The target is a GatB/YqeY domain-containing protein from the Patescibacteria group. The site is a mostly helical surface that includes a short loop, and the binder is a 75-residue minibinder with three helices.

Target sequence: MGLESQIEDDLKQATRERDQARVVVLRSVKNSVHNLAIAGKEQGKAVTAADWLKVIRSEIKKRQDAQALYDQGGRPELAAKESAEIKVLGNYLPAAPDAAQVKEQALKFKQDLNLSTPKDMGALTKALLEYFAGAIDGKLAANIAREVLS

Starting design: GPPPPQSDDEIDRLIELIGKIYSGMPPDERAEKLRQYRQQFEQARGMSPEQQREKQAELIDAAIEVARRRMADQQ

A model of the two together, with the target as the first chain:
Amino acid sequence: MGLESQIEDDLKQATRERDQARVVVLRSVKNSVHNLAIAGKEQGKAVTAADWLKVIRSEIKKRQDAQALYDQGGRPELAAKESAEIKVLGNYLPAAPDAAQVKEQALKFKQDLNLSTPKDMGALTKALLEYFAGAIDGKLAANIAREVLS
Amino acid sequence: GPPPPQSDDEIDRLIELIGKIYSGMPPDERAEKLRQYRQQFEQARGMSPEQQREKQAELIDAAIEVARRRMADQQ
């Protein structure tokens, strides 16, 4: 089942269950993808599975930012609501790679891009972040890049 | 004695976080909103500790509500 169909089915189910929190979250994803589709229509560009993942990660980031603000402001009940919505969205992302999987890809990039010195750490870190599409953070990517290039 | 007022560093952090939730807002509008929030956090320094906490919570709720309402209106 493709990601678009899964989200549409889950939105229908959340509506039937009157799970308003899930309805708002999933509708936000669908609306953002529709806006992306409108922007790409003149260029004949179809929305891809990668576009859906990009939108979901963007929705997660918006909620992470709100969560940080609620935490800074001493509003743990509202921060918890944001965390719950992040968890809903996270269910649609591929499983996060473990460190061994990230290192394996880093070694492939090292070979394929001829990266060999610590000066290449920025390029390798960037390649890892782009390849894993937000499934890893910059600290993990940088740590593994340093390990591989050491 | 009363707790100290919010530090400049604490206000700067709050404004940074609010700026992140407004990252999609047109730059002039975003700058004006951030200026308004900074003024209100700074004005709250003259309030009692309970009033400062209450005002901070009010401002944070308002900032997030504006961001959420704006995203809904774009759809």

At the outset, binder helix 1 lies along the target's Asp65, Ala68, Leu69 and Gln72. Helix 3 covers target Ala66, Leu69 and Tyr70, with salt bridges to Arg75 and Glu82 alongside. Nothing here comes from an experiment: the structures and outcomes are all computed.

## Candidate 1: I18W

Predicted binding with I18W worsens sharply. Ile18, on binder helix 1, rests against target Leu69, and with tryptophan there the binder cannot be placed reliably. The indole is probably too bulky for the space, and the starting design remains the current lead.

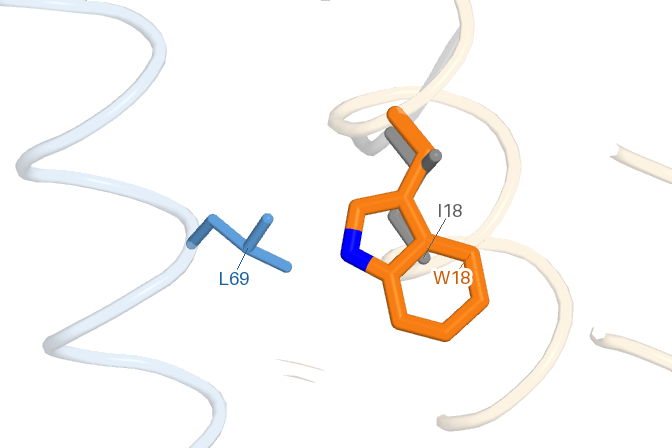
I18W beside target Leu69, overlaid on the earlier pose, with the old side chain gray, the new one orange and the target residue blue. Only one of the repeated predictions is pictured each time, with dashes for its possible hydrogen bonds; the text follows the consensus of the predictions, so the two can differ.

## Candidate 2: I18V and Q56P

The modelled outcome of I18V with Q56P is a large loss, with no dependable pose. Valine shortens the side chain that meets target Leu69, while proline replaces a helix 3 glutamine that only grazes target Gln72 and Gly73. Proline could well distort that helix, but the two effects cannot be separated.

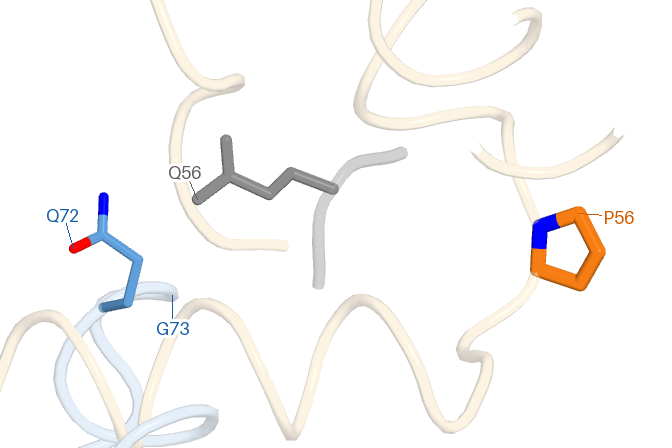
Q56P overlaid on the earlier pose, with target Gln72 and Gly73.

## Candidate 3: L17E

Relative to the current lead, L17E reduces predicted engagement. Leu17 on binder helix 1 lies across target Ala68, Leu69 and Gln72, whereas the glutamate version finds no convincing position. Burying a carboxylate against this largely nonpolar patch is the likely cost.

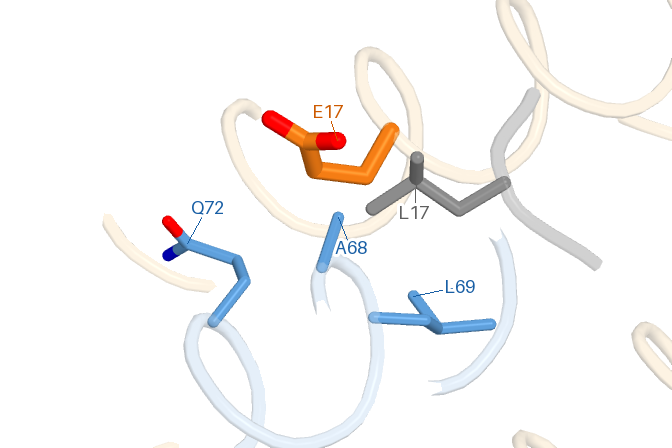
L17E with target Ala68, Leu69 and Gln72.

## Candidate 4: M71R

Introduce M71R and you get an improvement in predicted binding. Near the end of binder helix 3, methionine leans on target Lys62, and arginine keeps that contact while bringing two positive charges together. Its long aliphatic stem may stand in for methionine, but the contacts do not explain the gain. This candidate becomes the current lead.

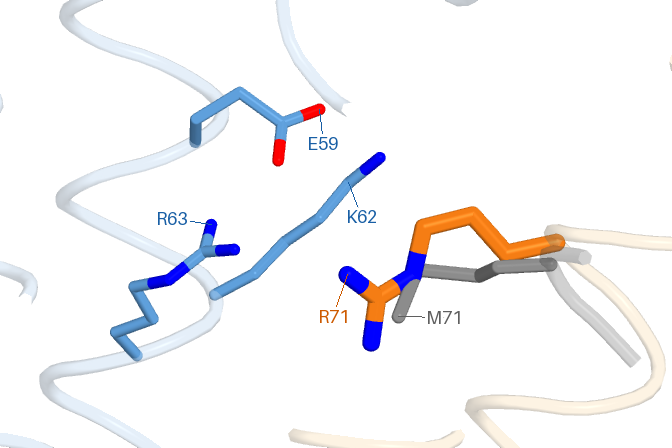
M71R with target Glu59, Lys62 and Arg63.

## Candidate 5: L14V and I60F

Computed binding with L14V and I60F falls steeply, and no reliable pose remains. In the lead, Leu14 on binder helix 1 meets target Gln72, and Ile60 on helix 3 sits against target Leu69 and Tyr70. The shorter valine may lose reach, the aromatic ring may crowd the interface, or both.

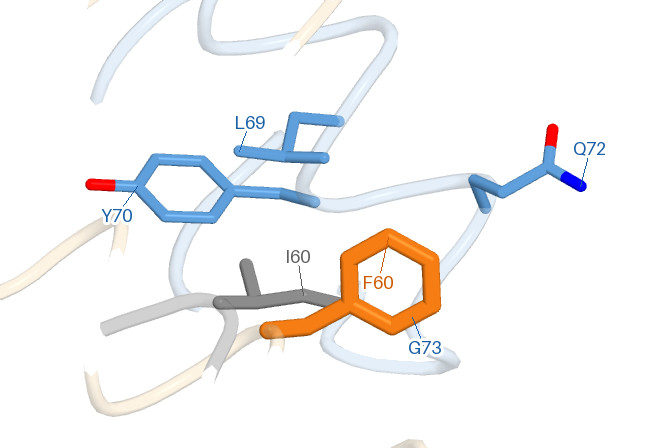
I60F with target Leu69, Tyr70, Gln72 and Gly73.

## Candidate 6: E10I

The predicted result of E10I is a loss of engagement. Either side chain at this helix 1 position only brushes target Gln72, yet the whole binder shifts. Its Arg13, Ala57 and Ile60 lose contact with target Gln72, Arg75 and Tyr70, respectively. Binder Ile21 picks up target Ala66, and binder Lys20 settles against target Asp65 but nears the like-charged Lys61. The exchange seems unfavorable, though its cause is unclear.

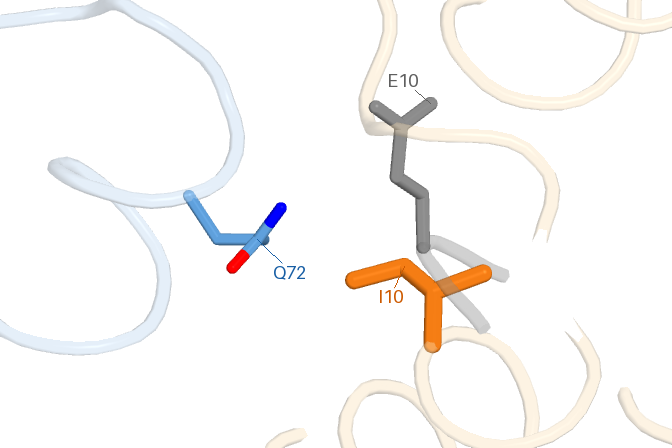
E10I with target Gln72.

## Candidate 7: I60E

Compared with the current lead, I60E greatly reduces modelled engagement. The isoleucine covers target Leu69 and Tyr70, and with glutamate the complex is no longer well defined. A charged group is presumably a poor partner for those hydrophobic side chains, even with target Arg75 nearby.

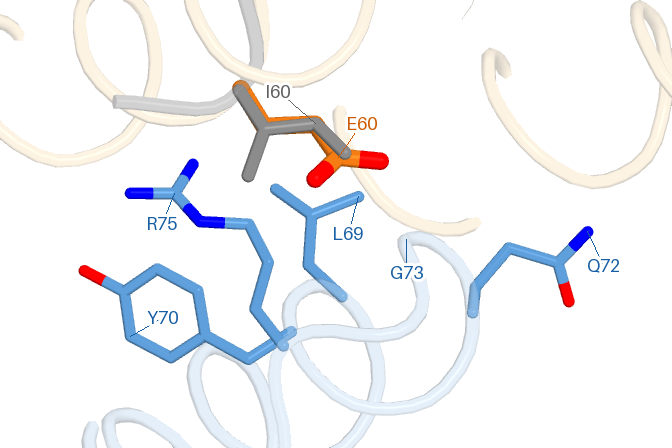
I60E with target Leu69, Tyr70, Gln72, Gly73 and Arg75.

## Candidate 8: I21V and I64V

Make I21V and I64V together and predicted binding improves. On binder helix 1, Val21 keeps the contact with target Asp65. On helix 3, Val64 retains target Ala66 and Tyr70 but gives up Leu69. Elsewhere, binder Lys20 gains contact with target Asp65, and binder Gln56 hydrogen-bonds to the backbone of target Gly73.

Each replacement removes one carbon while keeping a beta-branched hydrophobic shape, which may let the helices seat more snugly. Neither can take the credit alone, and both join M71R in the current lead.

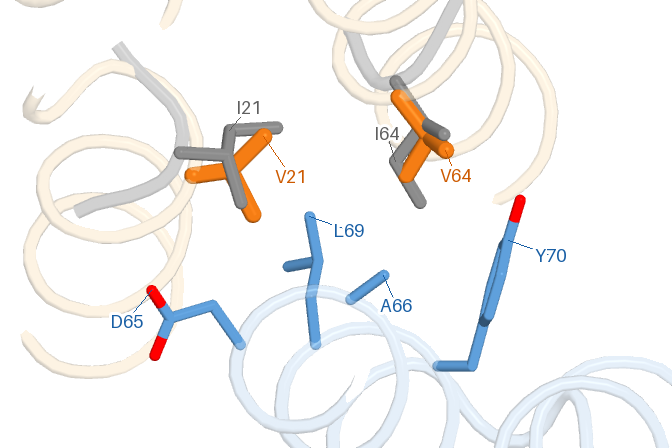
I21V and I64V with target Asp65, Ala66, Leu69 and Tyr70.

## Candidate 9: L14I

Binding with L14I is predicted to worsen. Isoleucine touches target Gln72 as leucine does, but two hydrogen bonds disappear: binder Gln56 to the backbone of target Gly73, and the backbone of binder Gln74 to target Asn35. Moving the branch point on helix 1 may alter how the rest of the binder sits.

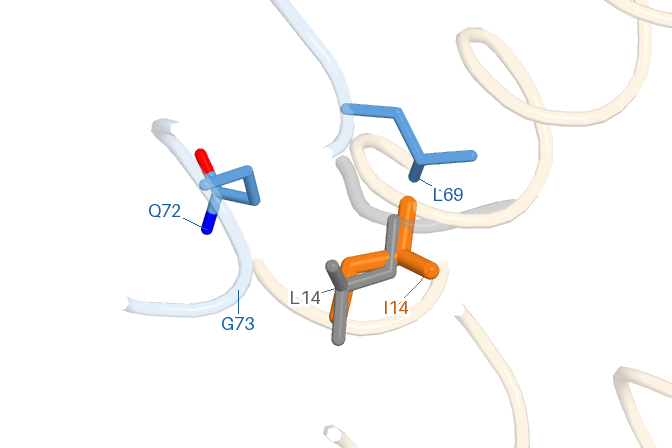
L14I with target Leu69, Gln72 and Gly73.

## Candidate 10: G1S

The computed outcome of G1S is essentially no change. Neither glycine nor serine at the binder's N-terminus makes lasting contact with the target, and the replacement is not kept.

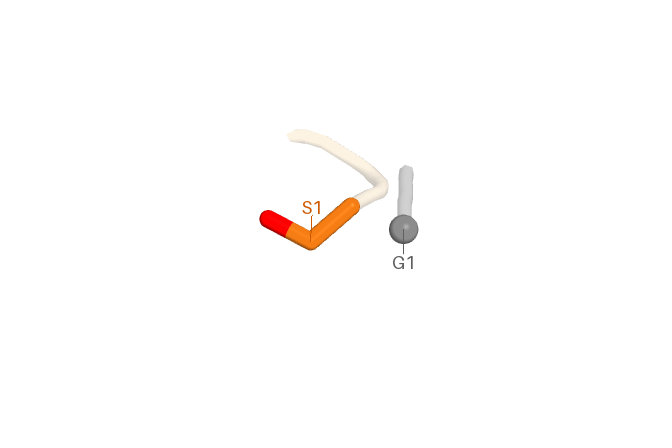
G1S, with no target residue close enough to draw.

## Candidate 11: K20R

K20R leaves predicted engagement comparable to the current lead's. Both side chains reach from helix 1 to target Asp65, where either long, positive residue seems to serve. In the binder's tail, Gln75 gains contact with target Asn35 as Gln74 loses its backbone hydrogen bond to it. The lead keeps lysine.

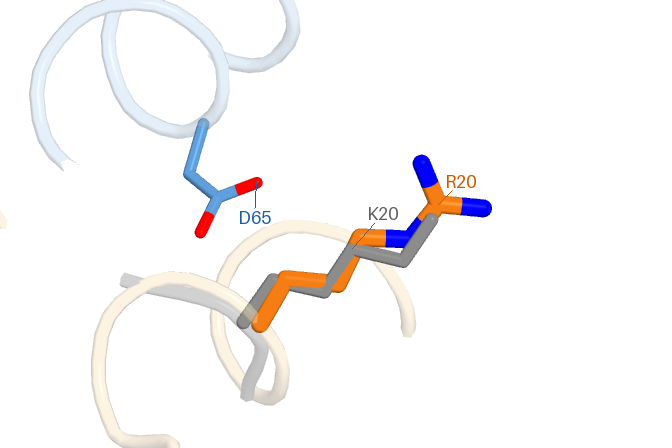
K20R with target Asp65.

## Candidate 12: Q75N

Introduce Q75N and you see no real shift in modelled binding. The binder's C-terminal glutamine lies against target Asn31 and hydrogen-bonds to it, while the shorter asparagine merely skims target Asn35. That bond apparently contributes little, as is common at an exposed chain end. Glutamine stays.

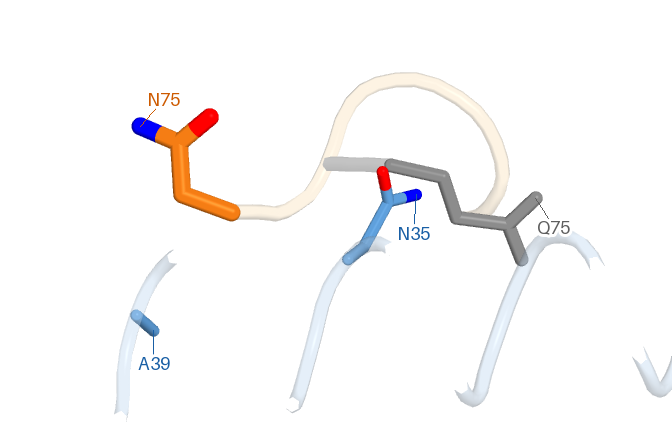
Q75N with target Asn35 and Ala39, the old binder overlaid on the new pose.

## Candidate 13: I60L

Expected binding with I60L worsens greatly. Isoleucine contacts target Leu69, Tyr70 and Gly73, and leucine loses Tyr70. Binder Arg68 gains a salt bridge to target Glu85 but approaches the positive Arg63, and binder Gln74 loses its backbone hydrogen bond to target Asn35. Since leucine and isoleucine are isomers, shape is the likely issue, with branching at the beta carbon fitting better here.

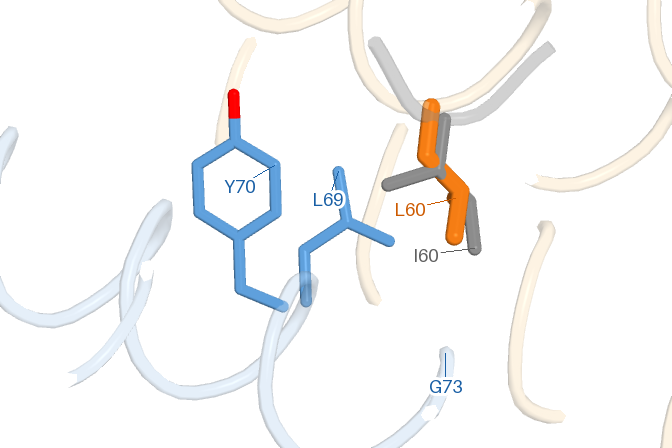
I60L with target Leu69, Tyr70 and Gly73.

## Candidate 14: Q39E

The predicted result of Q39E is no appreciable change. This position is on binder helix 2, where neither residue has a persistent target contact. Binder Gln75 picks up target Asn35 without evident benefit, and the lead is unchanged.

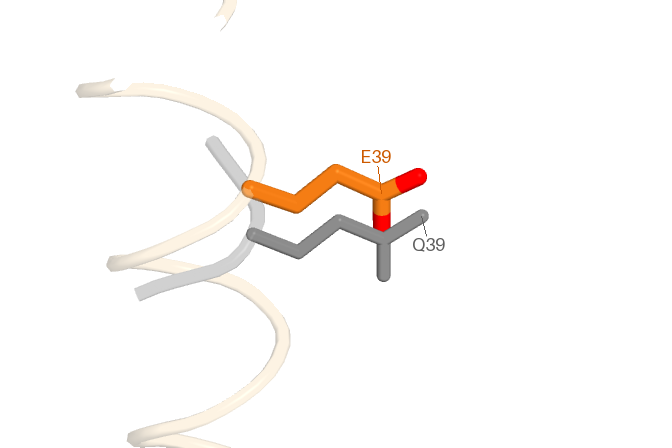
Q39E, with no target residue near enough to show.

## Candidate 15: K20T and V64Y

Against the current lead, K20T with V64Y sharply reduces computed engagement and leaves no trustworthy pose. Threonine removes the long, positive side chain beside target Asp65, and tyrosine puts a large ring where valine fits against target Ala66 and Tyr70. Crowding is plausible, but either replacement could be responsible.

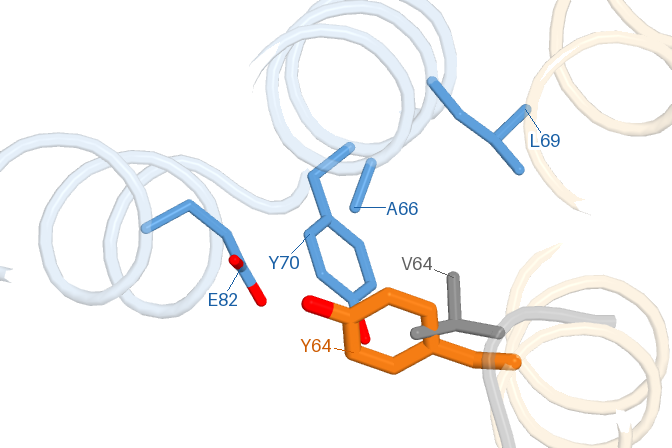
V64Y overlaid on the earlier pose, with target Ala66, Leu69, Tyr70 and Glu82.

## Candidate 16: I18M

Put in I18M and predicted binding hardly moves. Methionine preserves isoleucine's contact with target Leu69, probably because a flexible hydrophobic chain can adapt where tryptophan cannot. The lead keeps isoleucine.

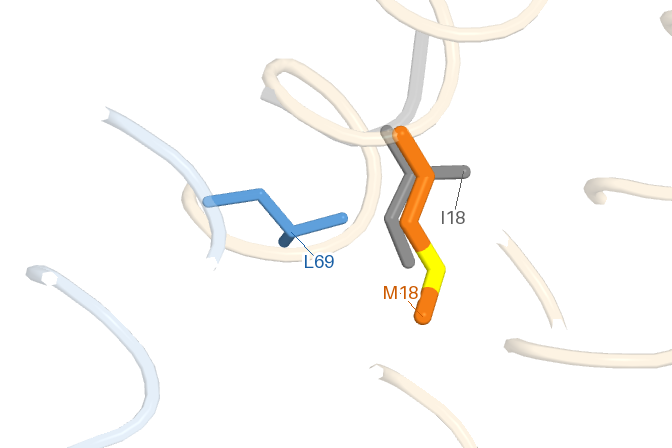
I18M with target Leu69.

## Candidate 17: I60V

Modelled binding with I60V improves. Valine holds on to target Leu69 and Tyr70 while releasing Gly73, and the neighboring binder Asp61 now lies against target Arg75. A smaller side chain that is still beta-branched may let helix 3 settle closer to that arginine. I60V enters the current lead.

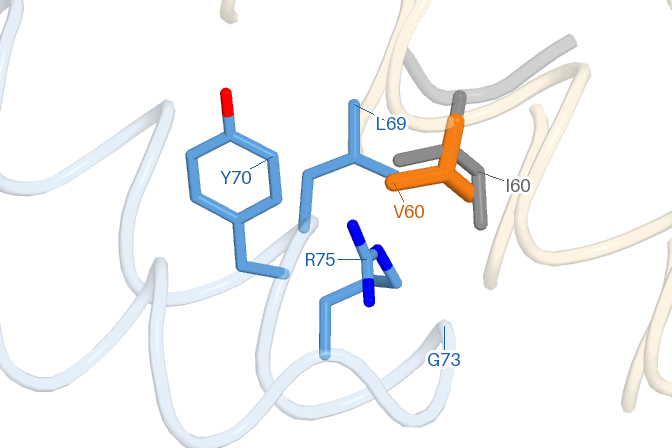
I60V with target Leu69, Tyr70, Gly73 and Arg75.

## Candidate 18: R71H

The predicted outcome of R71H is about even. Arginine presses against target Lys62 despite their like charges, whereas histidine scarcely reaches it. Lost packing and reduced repulsion may cancel, and arginine stays.

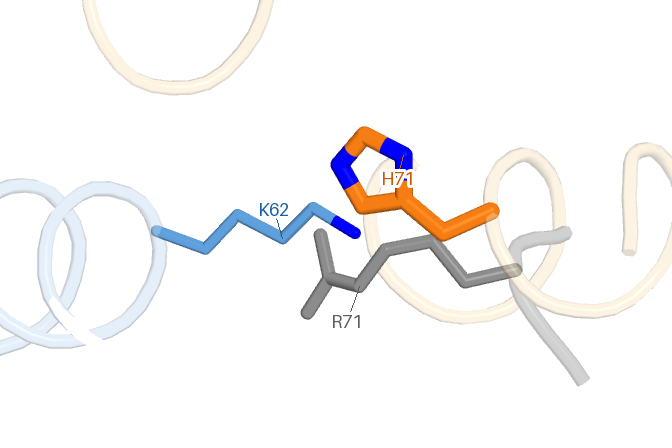
R71H with target Lys62.

The best design overall is candidate 17, carrying I21V, I60V, I64V and M71R. It is predicted to bind far better than the start, with a confidently modelled interface.

Final design: GPPPPQSDDEIDRLIELIGKVYSGMPPDERAEKLRQYRQQFEQARGMSPEQQREKQAELVDAAVEVARRRRADQQ

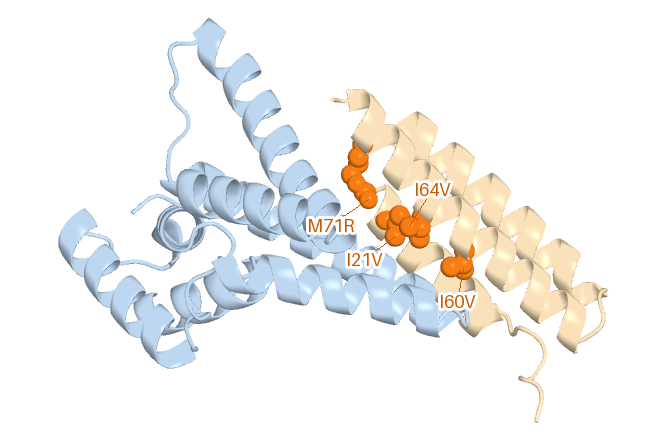
The final complex, with the target pale blue, the binder pale orange and the side chains that differ from the start as orange spheres.

## What this target wants

The predictions favor a compact hydrophobic face, built from binder helices 1 and 3, around target Leu69 and Tyr70. Binder position 60 is the clearest case for a small, beta-branched side chain: valine beats isoleucine, while leucine and glutamate fare far worse. Valines at binder positions 21 and 64 are favored as a pair. On helix 1, the preference is for leucine at 14 and 17, and isoleucine or methionine at 18.

Around that core, the favored design pairs binder Asp61 with target Arg75 and binder Arg68 with target Glu82, though neither is varied here. Binder position 20 accepts lysine or arginine, and at 71 arginine does better than methionine, with histidine about level with arginine. The replacements at the chain ends and on helix 2 make little difference.

The predictions argue against negative charge at binder positions 17 and 60, tryptophan at 18, and isoleucine at 10 or 14. Aromatic rings at 60 or 64 and proline at 56 also look risky, although each appears only alongside a second replacement.